# Side-chain swaps in an antibody against an ArnR1-like winged helix domain

A surface that mixes charges with exposed rings poses an awkward chemical problem: a binder must pay for stripping water from polar groups while also fitting the shapes between them. The site on this ArnR1-like winged helix-turn-helix domain-containing protein from Geoglobus was such a surface, with lysines, glutamates and tyrosines spread over helices and a loop.

Target sequence: MRDELADKPGLLFKERVLEILLTIYSGENEGKEIYIQYIANKINSPHSYVWLVIKKLEDVGLVESVQSGRVRIIHLTDKGYEVCSHIKKIIELLDRG

Starting antibody Fv: VH: QVQLVQSGAEVKKPGSSVKVSCKASGYDFTSRAIHWVRQAPGQGLEWMGWIQAGFGDTQYNEKFKGRVTITADKSTSTAYMELSSLRSEDTAVYYCARYGPLGSYWGQGTTVTVSS VL: DIQMTQSPSSLSASVGDRVTITCKASQNIYRDLAWYQQKPGKAPKSLISSATNLASGVPSRFSGSGSGTDFTLTISSLQPEDFATYFCQQSESSPSTFGQGTKVEIK

Co-folded model of the target and the binder:
């Protein structure tokens, strides 16, 4: 746990991890149901890899999952929303000339 | 039960602004974005943008991005859409909506008429 | 912007008919497609999300199919309350865009 927390910035600077996190953020704002296969399809990545990243994001408190019938739904935590909001602002600054 | 209630109809002159309200109830207002969509008479639907009230994040349709401002007041669970520099082609019914995986919830609509 | 083209723009049908409405996206939208029903003077009502998922409280005579660029809404046995205008919406790319609508009228 402590080693994983010390690696939080390193986790977020991996391109595939950012893709997954922002896919959850965008999907929730658009009212979509977010499960592992949804994310895997959107970023064209193996289901098993996405699952691994989701577990790491849960460990650092950015996402959580809830059983809803036969599927496990992935949600951003309050911290996860805040992180995504900041990532969006950084991307917007980089896109401004 | 989720409910979105919008402000009443407005008649405006060209060049003025309109601000439409959308009061949400029946869910955590900060948990989902509020979208704004308009429909001109006899026309289809046109997406304007959304706001996520938790941190004030917005996304706008570039078509409106100089004239539209979407805001939210967490204390009253109310979203607002303000459209400035009104033209006759802005005559439409304006809807707020909250989307979800089991369907979406829409306000009753606010008719805005722009005429001289 | 992703253009959504519906076919037909209108149709006439009788109660009990099978009705099919199509929606074509100008580029791949995967499954990010919703269908709505709208009656005159009313807000749109959600029917289908994610191309195939029936919204809460929507009768099972409504179904959606398709992925990628070609999508279909089917009403298996048209009822009197189904005479309305139907819209599709893509949410894959900003701005989200709607089809022009399909009006279903009584014959």

Residues are numbered sequentially along each chain, without an antibody numbering scheme. Binder residues are marked heavy or light. All structures and outcomes here were computed, and none was measured.

At the start, the heavy chain lay against target N29, E30 and E33, and also reached Y25 and the helix carrying Y81, E82 and S85. The light chain met target K32 and K42. Each design was compared with the parent, meaning the best design up to that point.

## 1. Heavy T58D

Heavy T58D was far inferior to the parent by the score. The threonine, in CDR-H2, had only grazed target K88, and with aspartate no reliable pose emerged. So faint a contact does not explain the loss, though a nearby lysine evidently did not make an acid welcome.

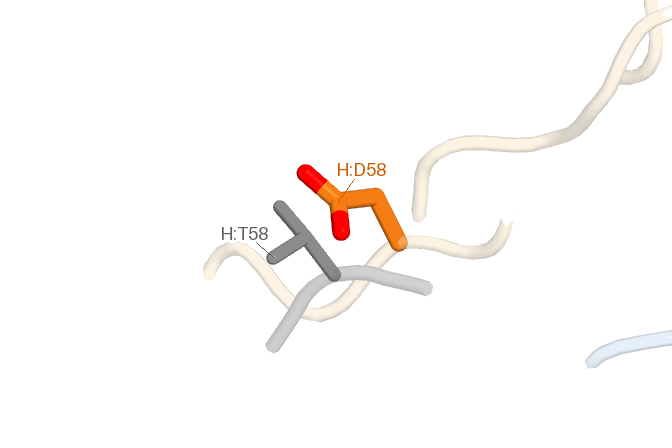
Heavy T58D, with the old side chain gray and the new one orange; target residues, blue in these close-ups, are too distant to appear here. Each close-up shows one of several predicted models, with close polar atoms joined by dashes; only those that persist from model to model count as bonds in the text.

## 2. Light D32W

By the score, light D32W was far superior, and it became the parent. The CDR-L1 aspartate had rested against target K32 and formed salt bridges with K32 and K42. Tryptophan gave up the charge pairs but lay across target K32, E33, I34, Y35 and Y38. Target Y38 also gained packing from light Y30 and a hydrogen bond from light E92. Broad coverage of the loop was probably worth more than salt bridges that had to compete with water.

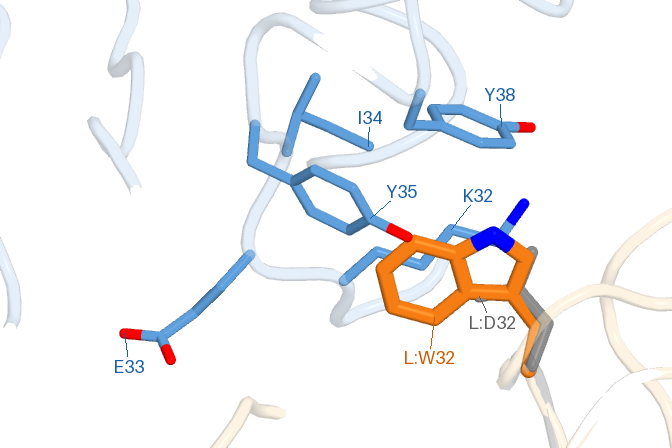
Light D32W beside target K32, E33, I34, Y35 and Y38, with the old binder laid onto the new pose.

## 3. Heavy G100S

Heavy G100S came out about level with the parent and was not kept. Glycine and serine alike only brushed target G31, although heavy P101 now packed on that residue. This CDR-H3 position apparently had room for a small side chain but little use for it.

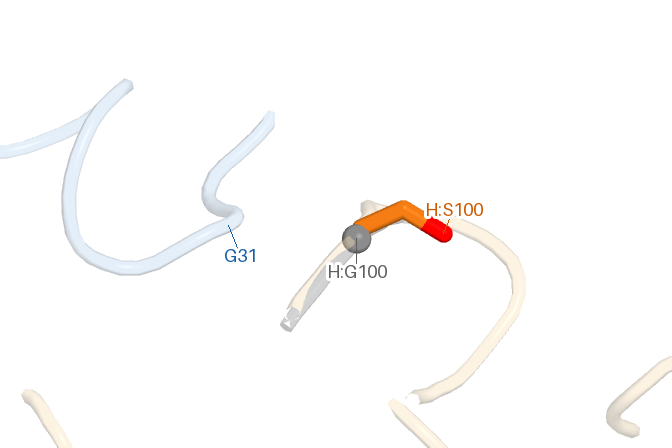
Heavy G100S next to target G31.

## 4. Heavy H35I

The score placed heavy H35I far below the parent. The CDR-H1 histidine had hydrogen-bonded to the backbone of target N29, a bond that an isoleucine side chain cannot make, and the replacement held no lasting contact. The pose shifted: heavy A33 and Q52 left target N29, heavy F55 left Y81, and heavy S31 and R32 found target D78 and L76, respectively. The histidine's bond may have fixed the heavy chain's position.

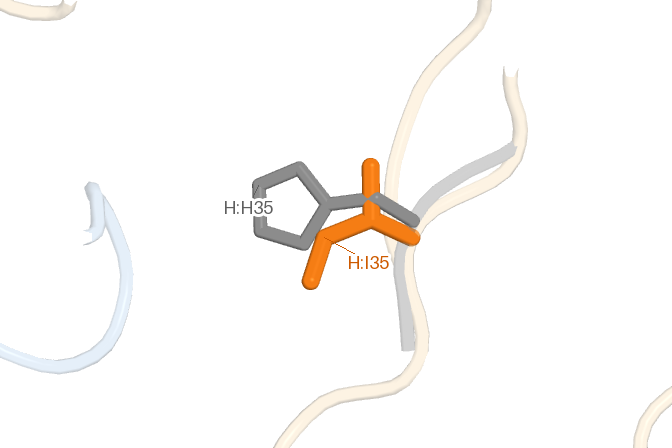
Heavy H35I, with the old binder laid onto the new pose and no target residue near enough to draw.

## 5. Heavy W50L

Heavy W50L proved far inferior by the score. The CDR-H2 tryptophan had packed on target N29, whereas leucine kept no consistent contact. An indole offers a wide, flat face to an asparagine, and a shorter, branched side chain probably could not supply that.

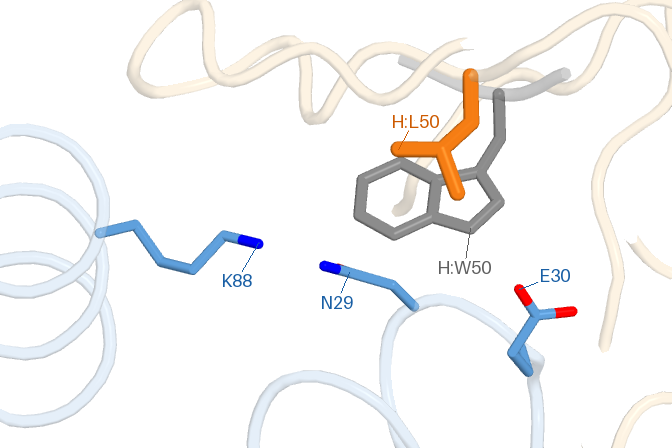
Heavy W50L with target N29, E30 and K88.

## 6. Light Y30N

With light Y30N, the design was far inferior. The CDR-L1 tyrosine had lain against target Y38 and N41; asparagine merely skimmed Y35. Light E92 lost its hydrogen bond to target Y38, and heavy Y99 came off E30. New packing of heavy Q52 on target Y25 and Y81 did not compensate, and heavy D28 drew near the like-charged target D78. Removing the ring seemed to unsettle both chains.

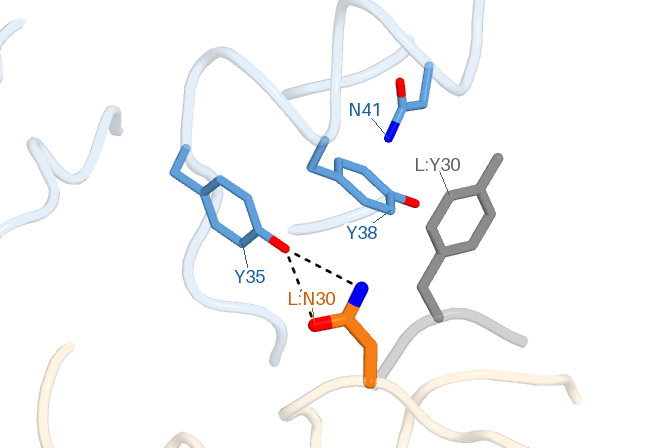
Light Y30N with target Y35, Y38 and N41.

## 7. Heavy P101M

Heavy P101M was also far inferior by the score. Methionine packed on target E33 just as proline had. Elsewhere, heavy Y99 lost target E30, while light E92 gained a backbone hydrogen bond to K32. These changes hardly account for so large a drop; proline may have mattered by stiffening CDR-H3.

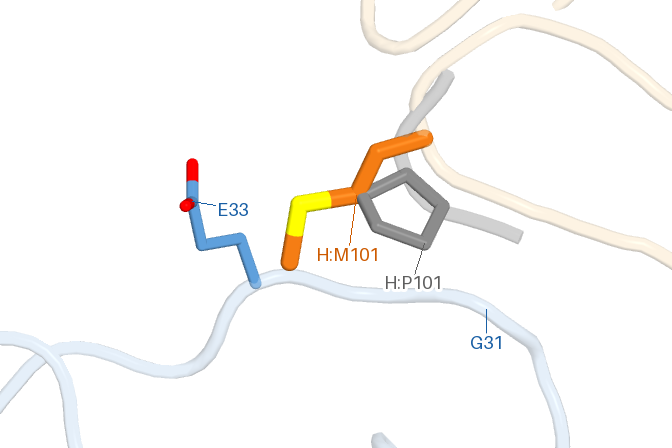
Heavy P101M near target G31 and E33.

## 8. Heavy W50D

The parent was far superior to heavy W50D. Where tryptophan had covered target N29, aspartate left the complex without a trustworthy pose. A charge near target E30 may have added a penalty, but neutral leucine had also fared badly, so loss of the large ring was the simpler inference.

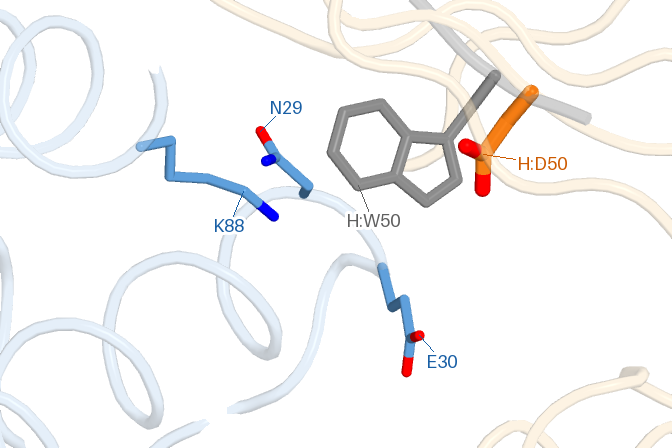
Heavy W50D with target N29, E30 and K88.

## 9. Light W32N

Light W32N was inferior by the score. Of the tryptophan's stretch from target K32 to Y38, asparagine retained only K32. Light N53 gained a hydrogen bond to target E33 and light E92 a backbone one to K32, while heavy Y99 moved from E30 to G31 and heavy P101 left E33. Since both aspartate and asparagine trailed tryptophan, its advantage probably came from its surface and not just from removing a charge.

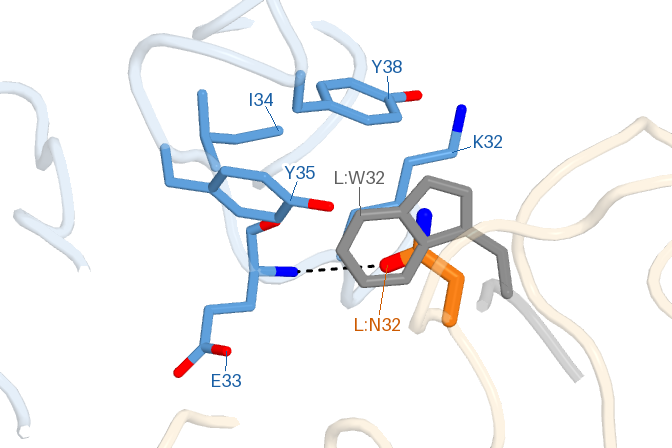
Light W32N beside target K32, E33, I34, Y35 and Y38.

## 10. Heavy Y99L

By the score, heavy Y99L was far inferior. The CDR-H3 tyrosine had packed on target E30, and leucine yielded no dependable pose. The ring may have covered the glutamate's carbon stem or supported the neighbouring binder loops; this swap could not separate those roles.

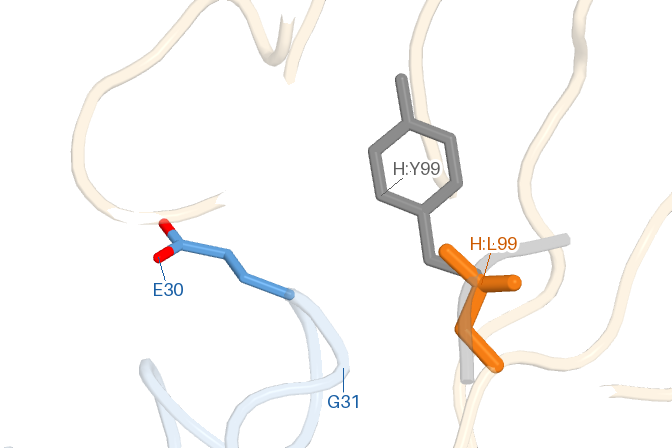
Heavy Y99L near target E30 and G31.

## 11. Light Y30F

Light Y30F roughly tied with the parent, which kept its tyrosine. Phenylalanine preserved the packing on target Y38 and N41. Set beside the asparagine result, this suggested that the ring did the work and the hydroxyl was dispensable.

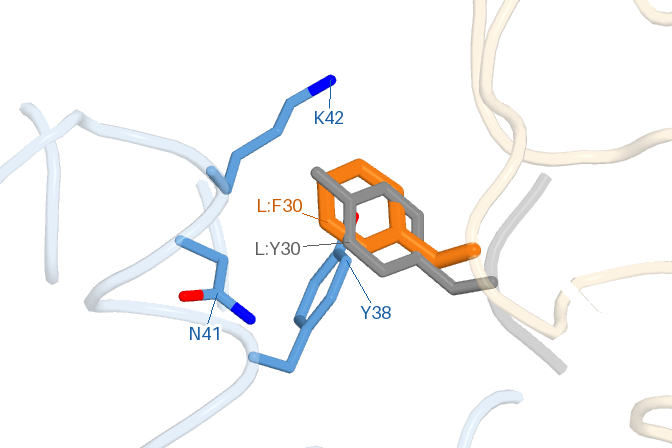
Light Y30F with target Y38, N41 and K42.

## 12. Light S91Y

Light S91Y was superior by the score and became the parent, with light W32 carried along. The CDR-L3 serine had made a backbone hydrogen bond to target K32. Tyrosine kept it and added packing on G31 and K32. Next door, light E92 gained its own backbone bond to target K32 and packed on Y38. Glycine leaves the main chain exposed, which plausibly let a flat ring settle close to the target loop.

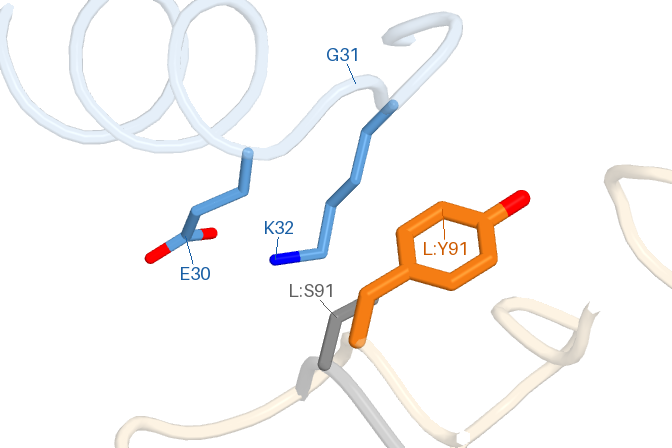
Light S91Y beside target E30, G31 and K32.

## 13. Light Y91L

Against the new parent, light Y91L was far inferior. The backbone bond to target K32 survived, but the packing on G31 and K32 disappeared, and light W32 lost target E33. A hydrophobic side chain alone was not enough; branched leucine probably fitted the loop less well than a planar ring.

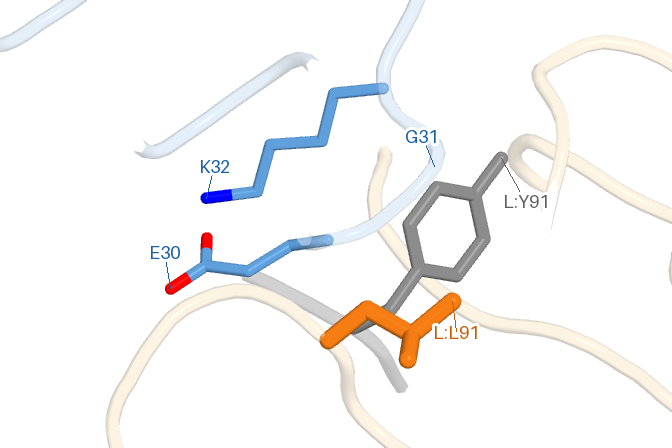
Light Y91L beside target E30, G31 and K32.

## 14. Heavy F55E

Heavy F55E scored as far inferior. The CDR-H2 phenylalanine had covered target Y81, E82 and S85. Glutamate still touched S85 and gained a salt bridge and a backbone hydrogen bond with K89, but it sat close to the negative E82. Heavy D57 lost its own links to target S85 and K89, and light E92 stopped packing on Y38. The new acid seemed to take its neighbour's partner while bringing repulsion and giving up ring contact.

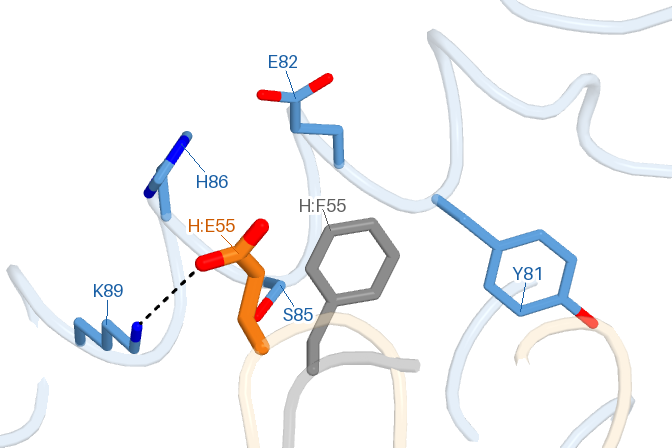
Heavy F55E with target Y81, E82, S85, H86 and K89.

## 15. Light Y91N

The score rated light Y91N inferior to the parent. Like serine and leucine, asparagine kept the backbone bond to target K32 without the tyrosine's packing. Light W32 lost target E33, and light E92 lost its backbone bond to K32. Tyrosine thus led every residue tried here, though the contacts did not show why asparagine cost less than leucine.

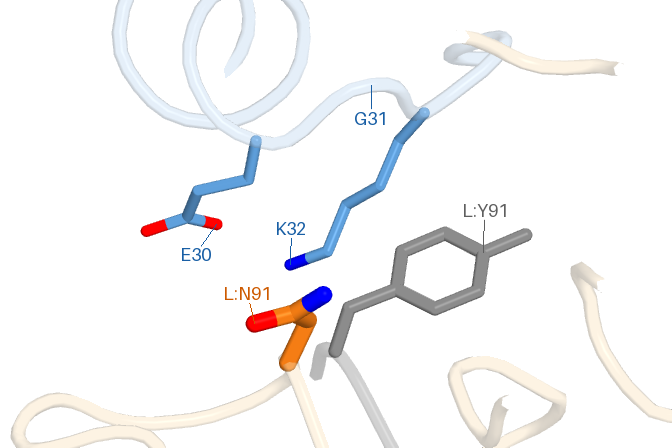
Light Y91N beside target E30, G31 and K32.

## 16. Heavy D57K

Heavy D57K was far inferior by the score. The CDR-H2 aspartate had hydrogen-bonded to target Y25 and S85, packed on Y25 and formed a salt bridge with K89. With lysine, the prediction settled on no credible pose. The swap put a long, positive side chain near target K88 and K89 and removed an acceptor for the hydroxyls, either of which could have been costly.

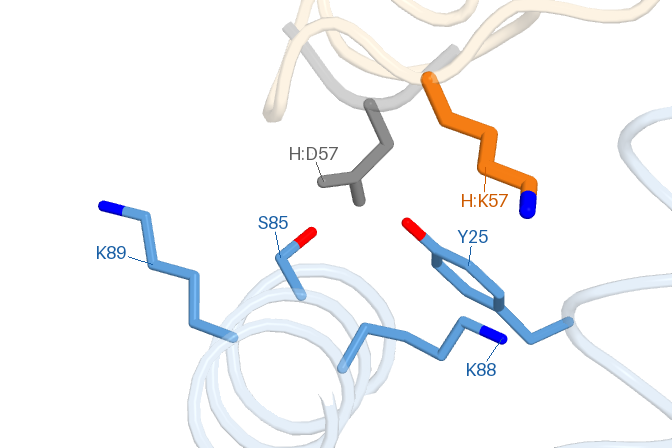
Heavy D57K with target Y25, S85, K88 and K89.

## 17. Light E92D

The parent remained superior to light E92D. The CDR-L3 glutamate had formed salt bridges with target K32 and K42, and both hydrogen-bonded to and packed on Y38. Aspartate retained only the backbone bond to K32. Light Y30 also came off target Y38, while heavy Q52 gained packing on Y25. With charge unchanged, the likely cause was the reach lost with one methylene.

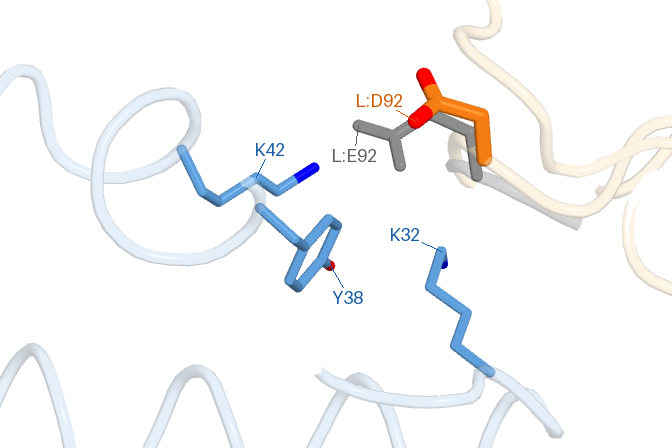
Light E92D with target K32, Y38 and K42.

## 18. Heavy W50L

Heavy W50L, now on the parent carrying light Y91, was inferior by the score. Leucine only grazed target N29, where tryptophan had packed. The penalty was smaller than in design 5, perhaps because the added light-chain contacts steadied the complex, but the preference for tryptophan held.

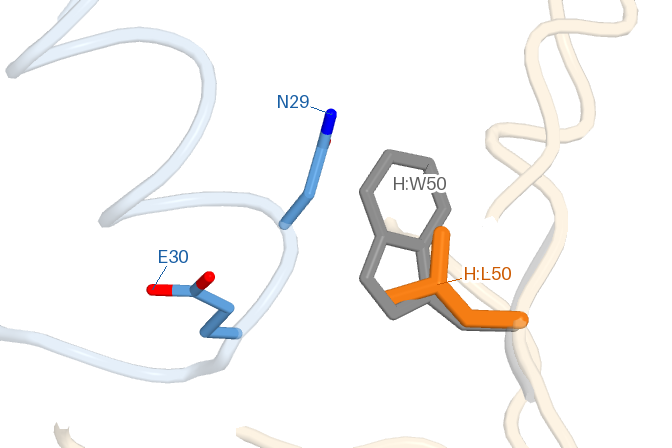
Heavy W50L near target N29 and E30.

## The resulting design

The best design was design 12, carrying light D32W + S91Y and an unchanged heavy chain. It was far superior to the start by the score, and its interface was predicted with confidence.

Final sequence: VH: QVQLVQSGAEVKKPGSSVKVSCKASGYDFTSRAIHWVRQAPGQGLEWMGWIQAGFGDTQYNEKFKGRVTITADKSTSTAYMELSSLRSEDTAVYYCARYGPLGSYWGQGTTVTVSS VL: DIQMTQSPSSLSASVGDRVTITCKASQNIYRWLAWYQQKPGKAPKSLISSATNLASGVPSRFSGSGSGTDFTLTISSLQPEDFATYFCQQYESSPSTFGQGTKVEIK

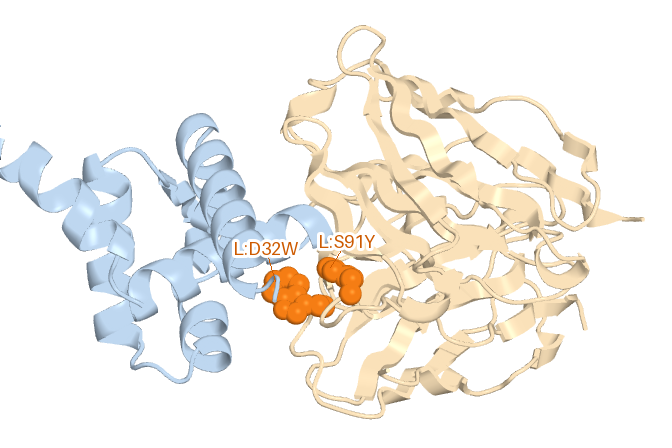
The whole final complex, with the target pale blue, the binder pale orange and the side chains that differ from the start as orange spheres.

## What the target wanted

The predictions favored broad aromatic faces along the target's G31 to Y35 loop and the helix beyond it: tryptophan at light 32, tyrosine at light 91, and tyrosine or phenylalanine at light 30. Light 92 did better with glutamate than aspartate, apparently needing the length to reach target K32, Y38 and K42.

On the heavy chain, they favored H35 as a hydrogen-bonding partner for the backbone of target N29, the large ring of W50 against that same residue, F55 on the helix at Y81, and the acid D57 among Y25, S85 and K89. Heavy Y99 and P101 were best retained, for less certain reasons, while heavy 100 accepted glycine or serine.

The swaps to avoid, by these predictions, were those that traded an interface ring for leucine or a small polar residue, put an acid at heavy 50, 55 or 58, or reversed the charge at heavy 57. A salt bridge was a poor exchange for a well-placed ring at both light 32 and heavy 55.